# Substitutions in a nanobody against a bacterial cupin

The target is a bacterial cupin type-2 domain-containing protein.

Target sequence: MSTPAKPTVFIDNDRVVVTEWRFAPGASTGWHRHGHDYVVVPLMDGKVKLLTKDGETLAEMKKGVPYYRSEGVEHDVINANDGEYAFIEIELK

Starting nanobody, numbered sequentially rather than by an antibody scheme: DVQLVESGGGLVQPGGSLRLSCAASGRGISSYDLGWFRQAPGKEREFIGAIDRHTGHLYYALSEYGRFTISRDNSKNTLYLQMNSLRPEDTAVYYCAATSDDNPLDKKYYGYWGQGTLVTVSS

Structure prediction before any mutation:
């Protein structure tokens, strides 16, 4: 079974939740649905596998280059690298 | 607004390669997230991959993992799809598409589409 990714919440206030997600190789967030819009900031170059109801996608990420997604995204995020991976997630309330 | 025209389709034998081009006119492609999709007979249009306009992040459907490569050349206003190790099940009309929304993985957010170019993989 996959190892769960480790969340660490850095900020949780009336406006934002900022969480670091850290993944051993093959680790997974588990299936979840985002209740807020969010920004992801990769902490290193790498790849994540995104499992959705519609299939599997490999996303190639660049360190420090953020992206935005709307609430309602439902997926499982899996570290597709040989080593540790991590990103910052900023949820917008 | 942007207009998109695909080219490079044709007949190819299994195991072969093709490079598709998507020439844009109007607004430059750097203003859009850009994607490649395909539609086989009797099937829905399916996502192949995309490139984020600002970050250059690449997204690929895992069913084709390792066989297809997306690139762009902003100076030529052109998006490319390099397809290798082609199989008969890759036979489809291939479309390039552009979106100004922040959801490049979902075909419903793409507002600009090319006419498509047919790729046939057969002996």
């Amino acid at each position: 079974m996959s190892t769960p990714a480790k969340p660490t919440v850095f900020i949780d206030n009336d406006r934002v939740v900022v969480t670091e997600w850290r993944f051993a190789p093959g680790a997974s967030t588990g299936w979840h649905r985002h209740g807020h819009d969010y920004v992801v900031v990769p902490l290193m170059d790498g790849k994540v596998k995104l499992l959705t109801k519609d299939g599997e996608t490999l996303a190639e990420m660049k360190k420090g280059v953020p992206y935005y997604r709307s609430e309602g995204v439902e997926h499982d995020v899996i570290n597709a690298n040989d080593g540790e991976y991590a990103f910052i997630e900023i949820e917008l309330k | 607004d942007v207009q998109l025209v695909e080219s490079g389709g044709g007949l190819v034998q299994p195991g072969g390669s093709l490079r598709l081009s998507c020439a844009a006119s109007g607004r430059g492609i750097s203003s859009y997230d850009l994607g490649w999709f395909r539609q086989a007979p009797g099937k829905e249009r399916e996502f192949i991959g995309a490139i984020d306009r600002h970050t250059g992040h690449l997204y690929y459907a895992l069913s084709e993992y390792g066989r297809f490569t997306i690139s762009r050349d902003n100076s030529k206003n052109t998006l490319y799809l390099q397809m290798n190790s082609l199989r008969p099940e890759d036979t489809a009309v291939y479309y390039c598409a552009a979106t100004s929304d922040d959801n490049p993985l979902d075909k419903k957010y793409y507002g600009y589409w090319g006419q498509g170019t047919l790729v046939t993989v057969s002996s």

Every structure and binding outcome described here is a computational prediction, not a measurement.

## Mutant 1: H57I and P104D

Together, H57I and P104D lower the predicted affinity. In the starting binder, His57 in CDR2 lies against target Met61, Lys62 and Tyr67 and hydrogen-bonds to the Lys62 backbone, while Pro104 in CDR3 rests on target Arg69. The mutant cannot be placed reliably on the target, so its contacts offer no explanation. The starting design remains the incumbent, the best so far and the parent of the next mutant.

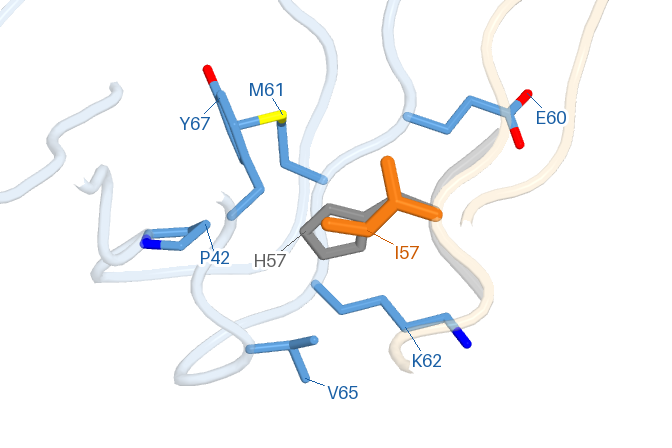
H57I near target Met61, Lys62 and Tyr67, with the old side chain gray, the new one orange and target residues blue. The close-ups each come from a single predicted structure, whose polar contacts are dashed; the text follows the consensus of the predictions, so the two can differ.

## Mutant 2: D102F and D106E

If D102F and D106E are made in CDR3, binding is predicted to be better. Asp102 contacts only target Tyr68, whereas Phe102 spreads across Tyr68, Arg69 and Ser70. Asp106 has no stable partner, and Glu106 approaches the like charge of target Asp54. The broad aromatic contact seems the likelier benefit, although the pair does not isolate it. This mutant becomes the incumbent.

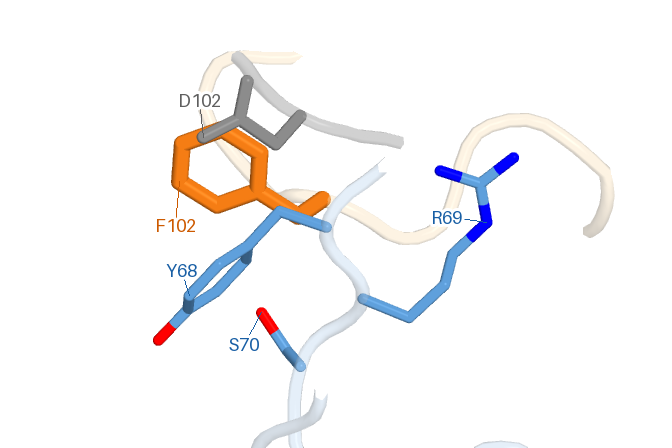
D102F beside target Tyr68, Arg69 and Ser70.

## Mutant 3: F102D and K108E

In a word, the prediction for F102D with K108E is worse. Binder Glu106 and Glu108 form salt bridges with target Lys53, but Asp102 trades packing against target Ser70 for a backbone hydrogen bond, and binder Leu105 leaves target Thr57. The lost packing may outweigh the new charge pairs. Neither substitution is kept.

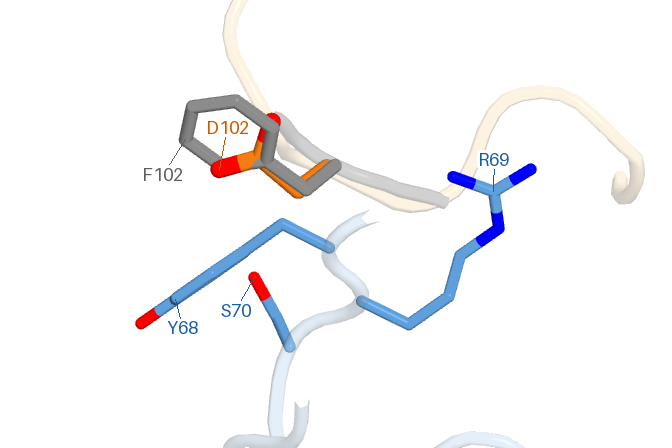
F102D beside target Tyr68, Arg69 and Ser70.

## Mutant 4: N103L and P104N

N103L with P104N is predicted to strongly disfavor complex formation. In the incumbent, Asn103 only grazes the target, while Pro104 lies against target Arg69. No reliable binding arrangement emerges for the mutant, which is discarded. Proline restricts the backbone, so its removal may unsettle CDR3.

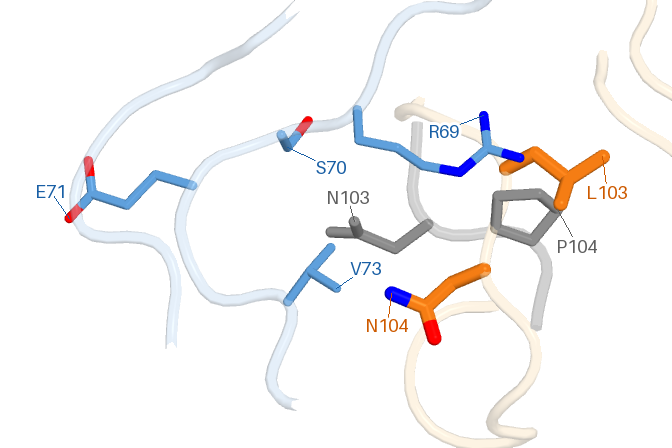
N103L and P104N superimposed on the incumbent's pose, near target Arg69, Ser70, Glu71 and Val73.

## Mutant 5: N103S and E106Y

N103S and E106Y are expected to render the binder less potent than the incumbent. Ser103, like asparagine, makes only marginal contact. Tyr106 removes the like-charge pairing with target Asp54, contacts target Thr52 and Val73, and hydrogen-bonds to target His75 and the Glu74 backbone. These apparent gains do not explain the decline, and the incumbent stands.

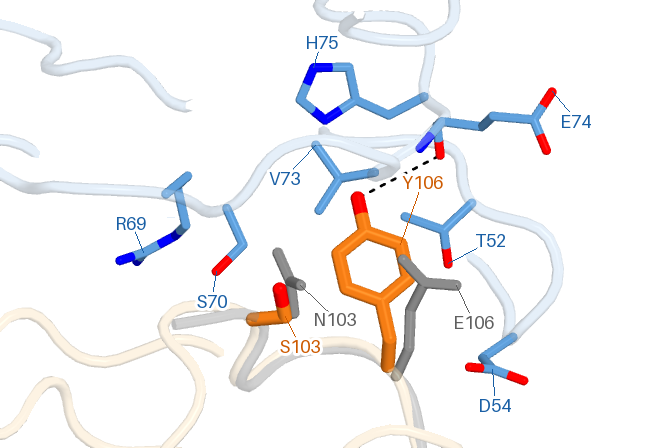
E106Y and N103S near target Thr52, Val73, Glu74 and His75.

## Mutant 6: N103G and L105V

N103G and L105V keep the predicted affinity about the same. Position 103 remains peripheral. The shorter Val105 holds target Thr57 but loses Leu50, while binder His57 and Tyr59 gain contacts with target Lys62 and Met61, respectively. Gains and losses may cancel, and the incumbent is retained.

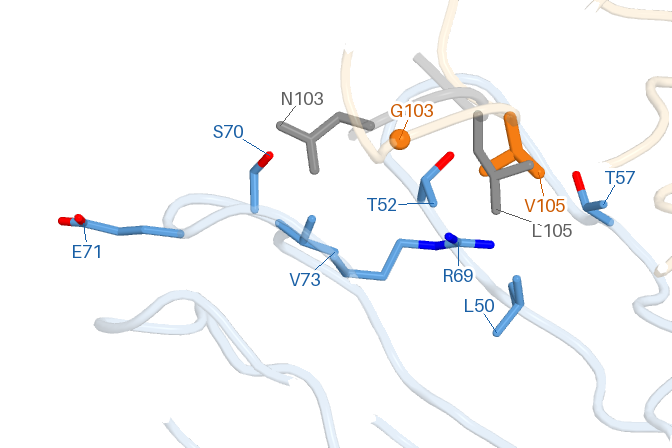
L105V and N103G near target Leu50, Thr57 and Arg69.

## Mutant 7: F102V and K107R

If F102V and K107R are made, binding is expected to be poorer. Val102 touches the same target residues as phenylalanine, and Arg107 loses lysine's faint contact with target Asp54. Elsewhere, binder Tyr59 and Leu105 both separate from target Leu50, and Leu105 also from target Thr57. This looser packing may be the cost. The pair is dropped.

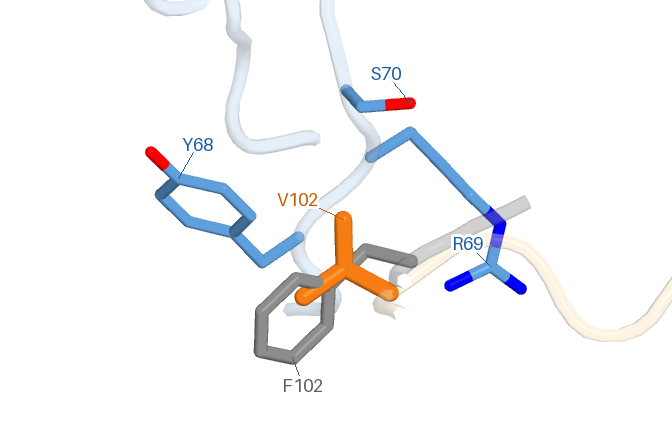
F102V beside target Tyr68, Arg69 and Ser70.

## Mutant 8: L58Y and F102I

The computed verdict on L58Y with F102I is worse. Binder Tyr58 forms a backbone hydrogen bond with target Glu60, which leucine only brushes. Ile102 keeps phenylalanine's packing partners and bonds through its backbone to target Arg69. However, binder Tyr59 loses target Leu50 and binder Leu105 loses target Thr57, suggesting that the added bonds do not repay the lost packing. The incumbent stays.

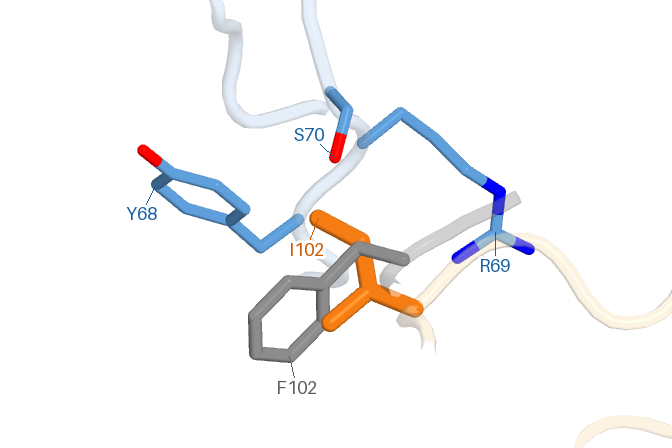
F102I beside target Tyr68, Arg69 and Ser70.

## Mutant 9: P104A and Y109E

P104A with Y109E is predicted to disfavor complex formation. Ala104 gives up proline's contact with target Arg69, and Glu109 loses tyrosine's light touch on target Gly72. Binder Leu105 also leaves target Thr57. This is consistent with proline positioning the loop, though either substitution could be responsible. Neither is carried forward.

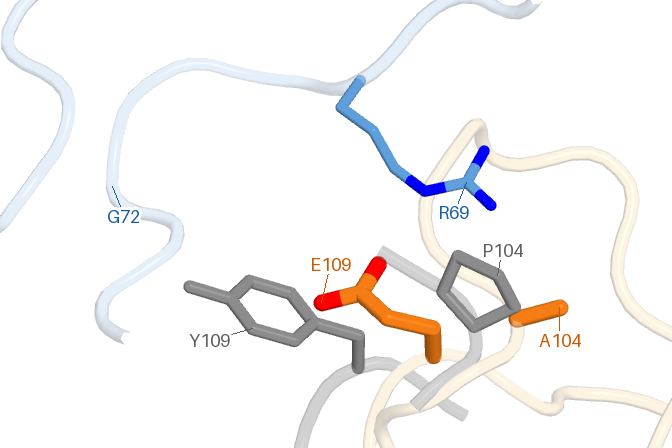
P104A and Y109E near target Arg69 and Gly72.

## Mutant 10: H57M

H57M is expected to make the binder more potent than the incumbent. His57 now only skims target Glu60, Met61 and Lys62, whereas methionine settles against Met61 and Tyr67. A nonpolar side chain plausibly suits this hydrophobic patch better than a polar ring. Binder Tyr59 and Tyr60 also gain packing, and binder Tyr65 exchanges its hydrogen bond to target Lys47 for packing. This mutant becomes the incumbent.

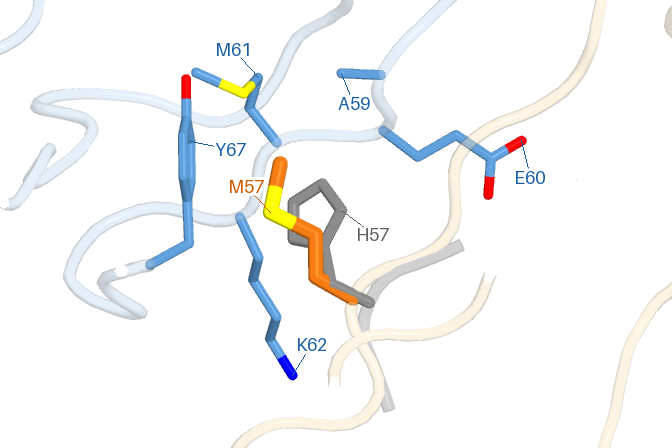
H57M near target Glu60, Met61, Lys62 and Tyr67.

## Mutant 11: P104Y and L105Y

P104Y and L105Y sharply lower the predicted affinity. Tyr105 reaches beyond leucine's partner, target Leu50, to Thr52, Arg69 and His75. Yet Tyr104 retains little of proline's contact with target Arg69, and binder Phe102 loses its backbone pairing with target Ser70. Two bulky rings may distort the loop, and the mutant is set aside.

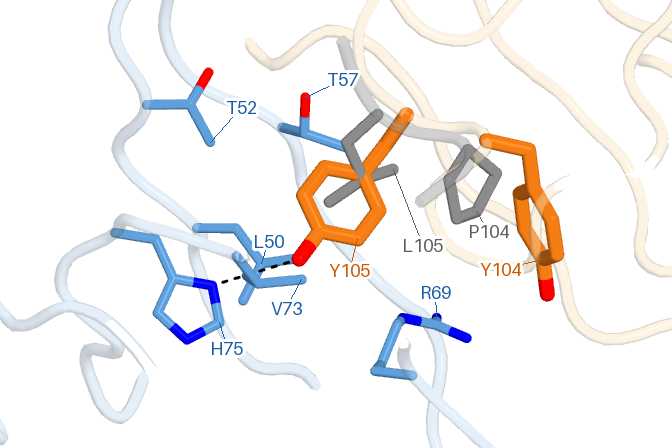
L105Y and P104Y near target Leu50, Thr52, Arg69 and His75.

## Mutant 12: F102N and K108E

If F102N and K108E are made, predicted binding is comparable. Asn102 preserves packing against target Tyr68 and Arg69 and backbone pairing with Ser70, but loses the other Ser70 contacts. Glu108 just reaches target Lys53, where lysine has no stable partner. An aromatic ring at 102 thus appears dispensable in this combination. The incumbent is unchanged.

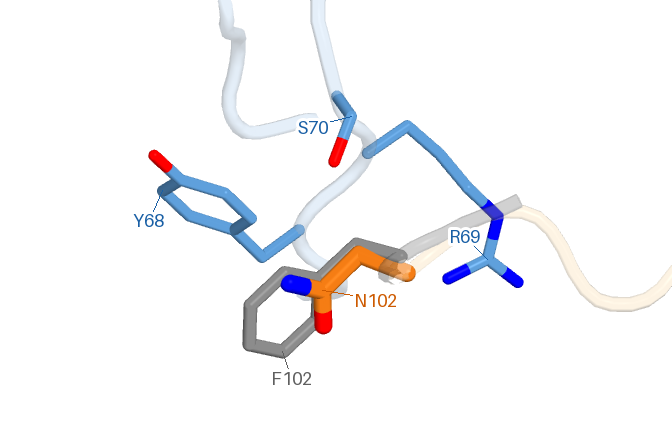
F102N beside target Tyr68, Arg69 and Ser70.

## Mutant 13: D101Q and N103L

For D101Q with N103L, one word sums up the prediction: worse. Gln101 grazes target Ser70 as aspartate does, while Leu103 loses asparagine's faint contacts. Between them, binder Phe102 loses its backbone pairing with target Ser70, suggesting that peripheral residues can matter by positioning a neighbor. Both substitutions are dropped.

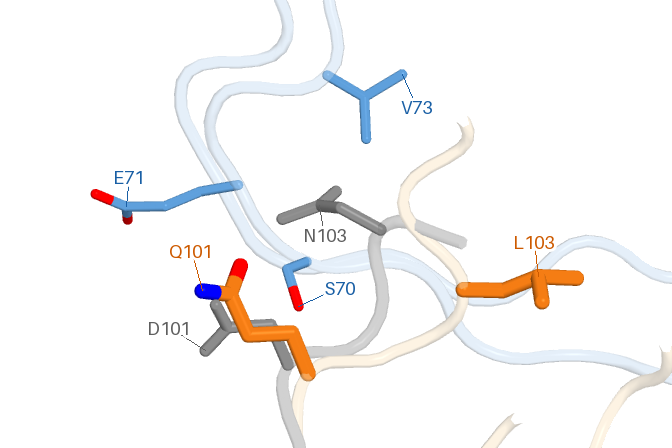
N103L and D101Q near target Ser70, Glu71 and Val73.

## Mutant 14: L105I and K108E

L105I with K108E is predicted to favor complex formation. Leu105 contacts only target Leu50, while the β-branched Ile105 covers Leu50, Thr52 and Thr57. Reversing the charge at 108 creates a salt bridge to target Lys53, which binder Glu106 also engages. Packing and charge pairing may cooperate, since K108E brings no net gain alongside F102D or F102N. This mutant becomes the incumbent.

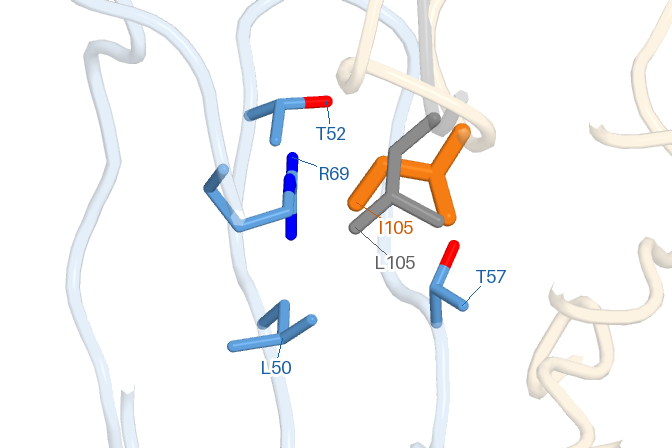
L105I near target Leu50, Thr52 and Thr57.

## Mutant 15: M57V

M57V is expected to leave the binder about as potent as the incumbent. Met57 here contacts target Ala59 and Tyr67, and valine keeps only Tyr67. Binder Thr55 gains packing and a hydrogen bond with target Pro66, perhaps compensating for the smaller nonpolar side chain. Methionine is retained.

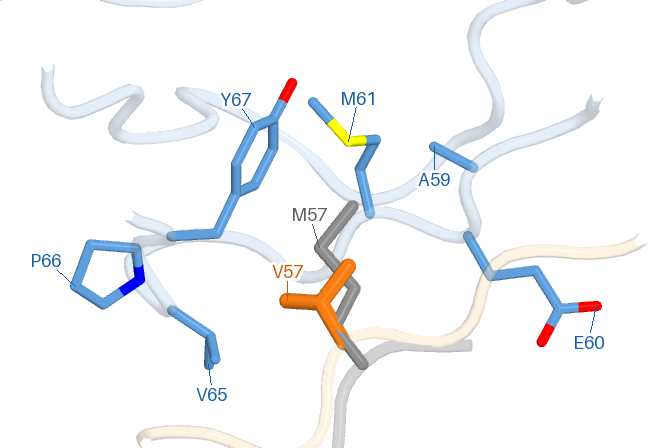
M57V near target Ala59, Pro66 and Tyr67.

## Mutant 16: F102L and E106P

F102L and E106P greatly reduce the computed affinity. Leu102 holds only target Tyr68, losing Arg69 and all contact with Ser70. Pro106 forfeits glutamate's packing against target Thr52 and its salt bridge to Lys53. Binder Phe47, Ile105 and Lys107 lose contacts too, suggesting a wider disturbance, possibly from a misplaced backbone constraint. The incumbent stands.

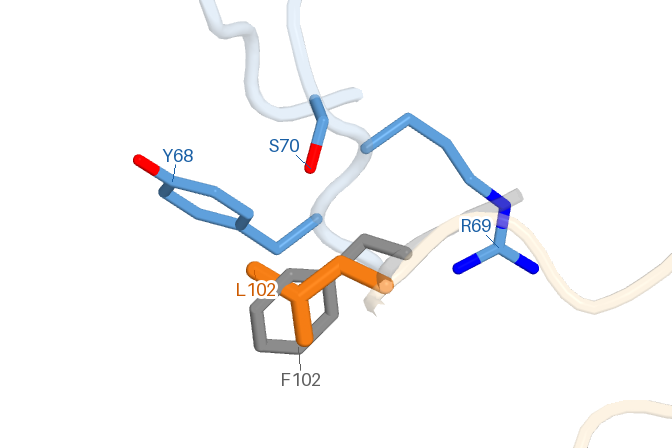
F102L beside target Tyr68, Arg69 and Ser70.

## Mutant 17: N103Y and E106Y

N103Y with E106Y is predicted to leave complex formation essentially unaffected. Unlike asparagine, Tyr103 lies against target Leu50, Thr52, Arg69, Val73 and His75. Tyr106 exchanges the salt bridge to target Lys53 for a hydrogen bond to the target Glu74 backbone. Binder Phe47, Pro104 and Lys107 lose contacts, which may offset the gains. Neither substitution is adopted.

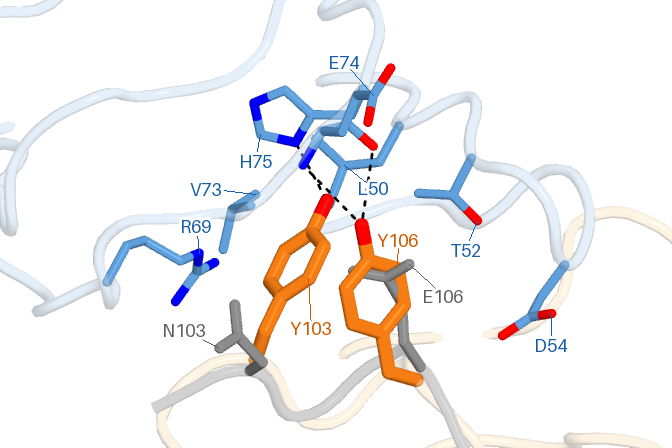
E106Y and N103Y near target Leu50, Thr52, Glu74 and His75.

## What the target favors

The best design is mutant 14, which carries H57M, D102F, L105I, D106E and K108E. It has a confidently modelled interface and is predicted to bind far better than the starting nanobody.

Final sequence: DVQLVESGGGLVQPGGSLRLSCAASGRGISSYDLGWFRQAPGKEREFIGAIDRHTGMLYYALSEYGRFTISRDNSKNTLYLQMNSLRPEDTAVYYCAATSDFNPIEKEYYGYWGQGTLVTVSS

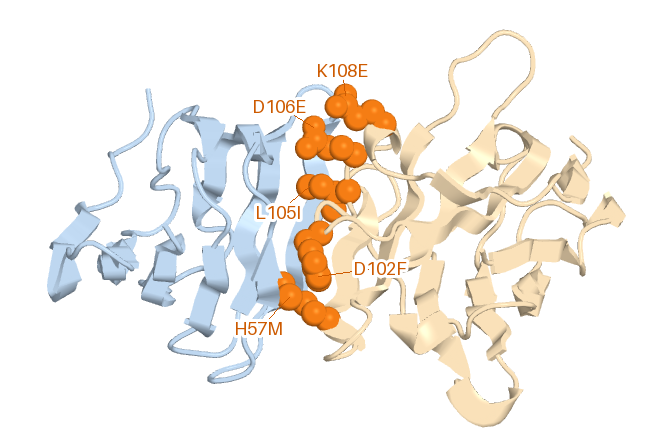
The final complex, with the target pale blue, the binder pale orange and substituted side chains as orange spheres.

The predictions favor a binder that pairs its backbone with a target strand: binder Leu58, Tyr60 and Leu62 bond to target Glu60, Leu58 and Glu56, respectively. Beside this pairing, they favor a nonpolar residue at binder position 57, methionine or valine, against target Tyr67.

In CDR3, where the evidence comes from paired substitutions, the favored residue at 102 covers target Tyr68 and Arg69 and pairs with the Ser70 backbone. Phenylalanine serves, as does asparagine alongside K108E. The predictions also favor proline at 104, isoleucine at 105 against target Leu50, Thr52 and Thr57, and glutamates at 106 and 108 facing target Lys53.

They discourage replacing Pro104, placing leucine at 103, or using aspartate or a branched aliphatic residue at 102, since every such mutant fares worse. Added tyrosines in CDR3 can make many new contacts without improving predicted binding, so a new contact must be weighed against those it displaces.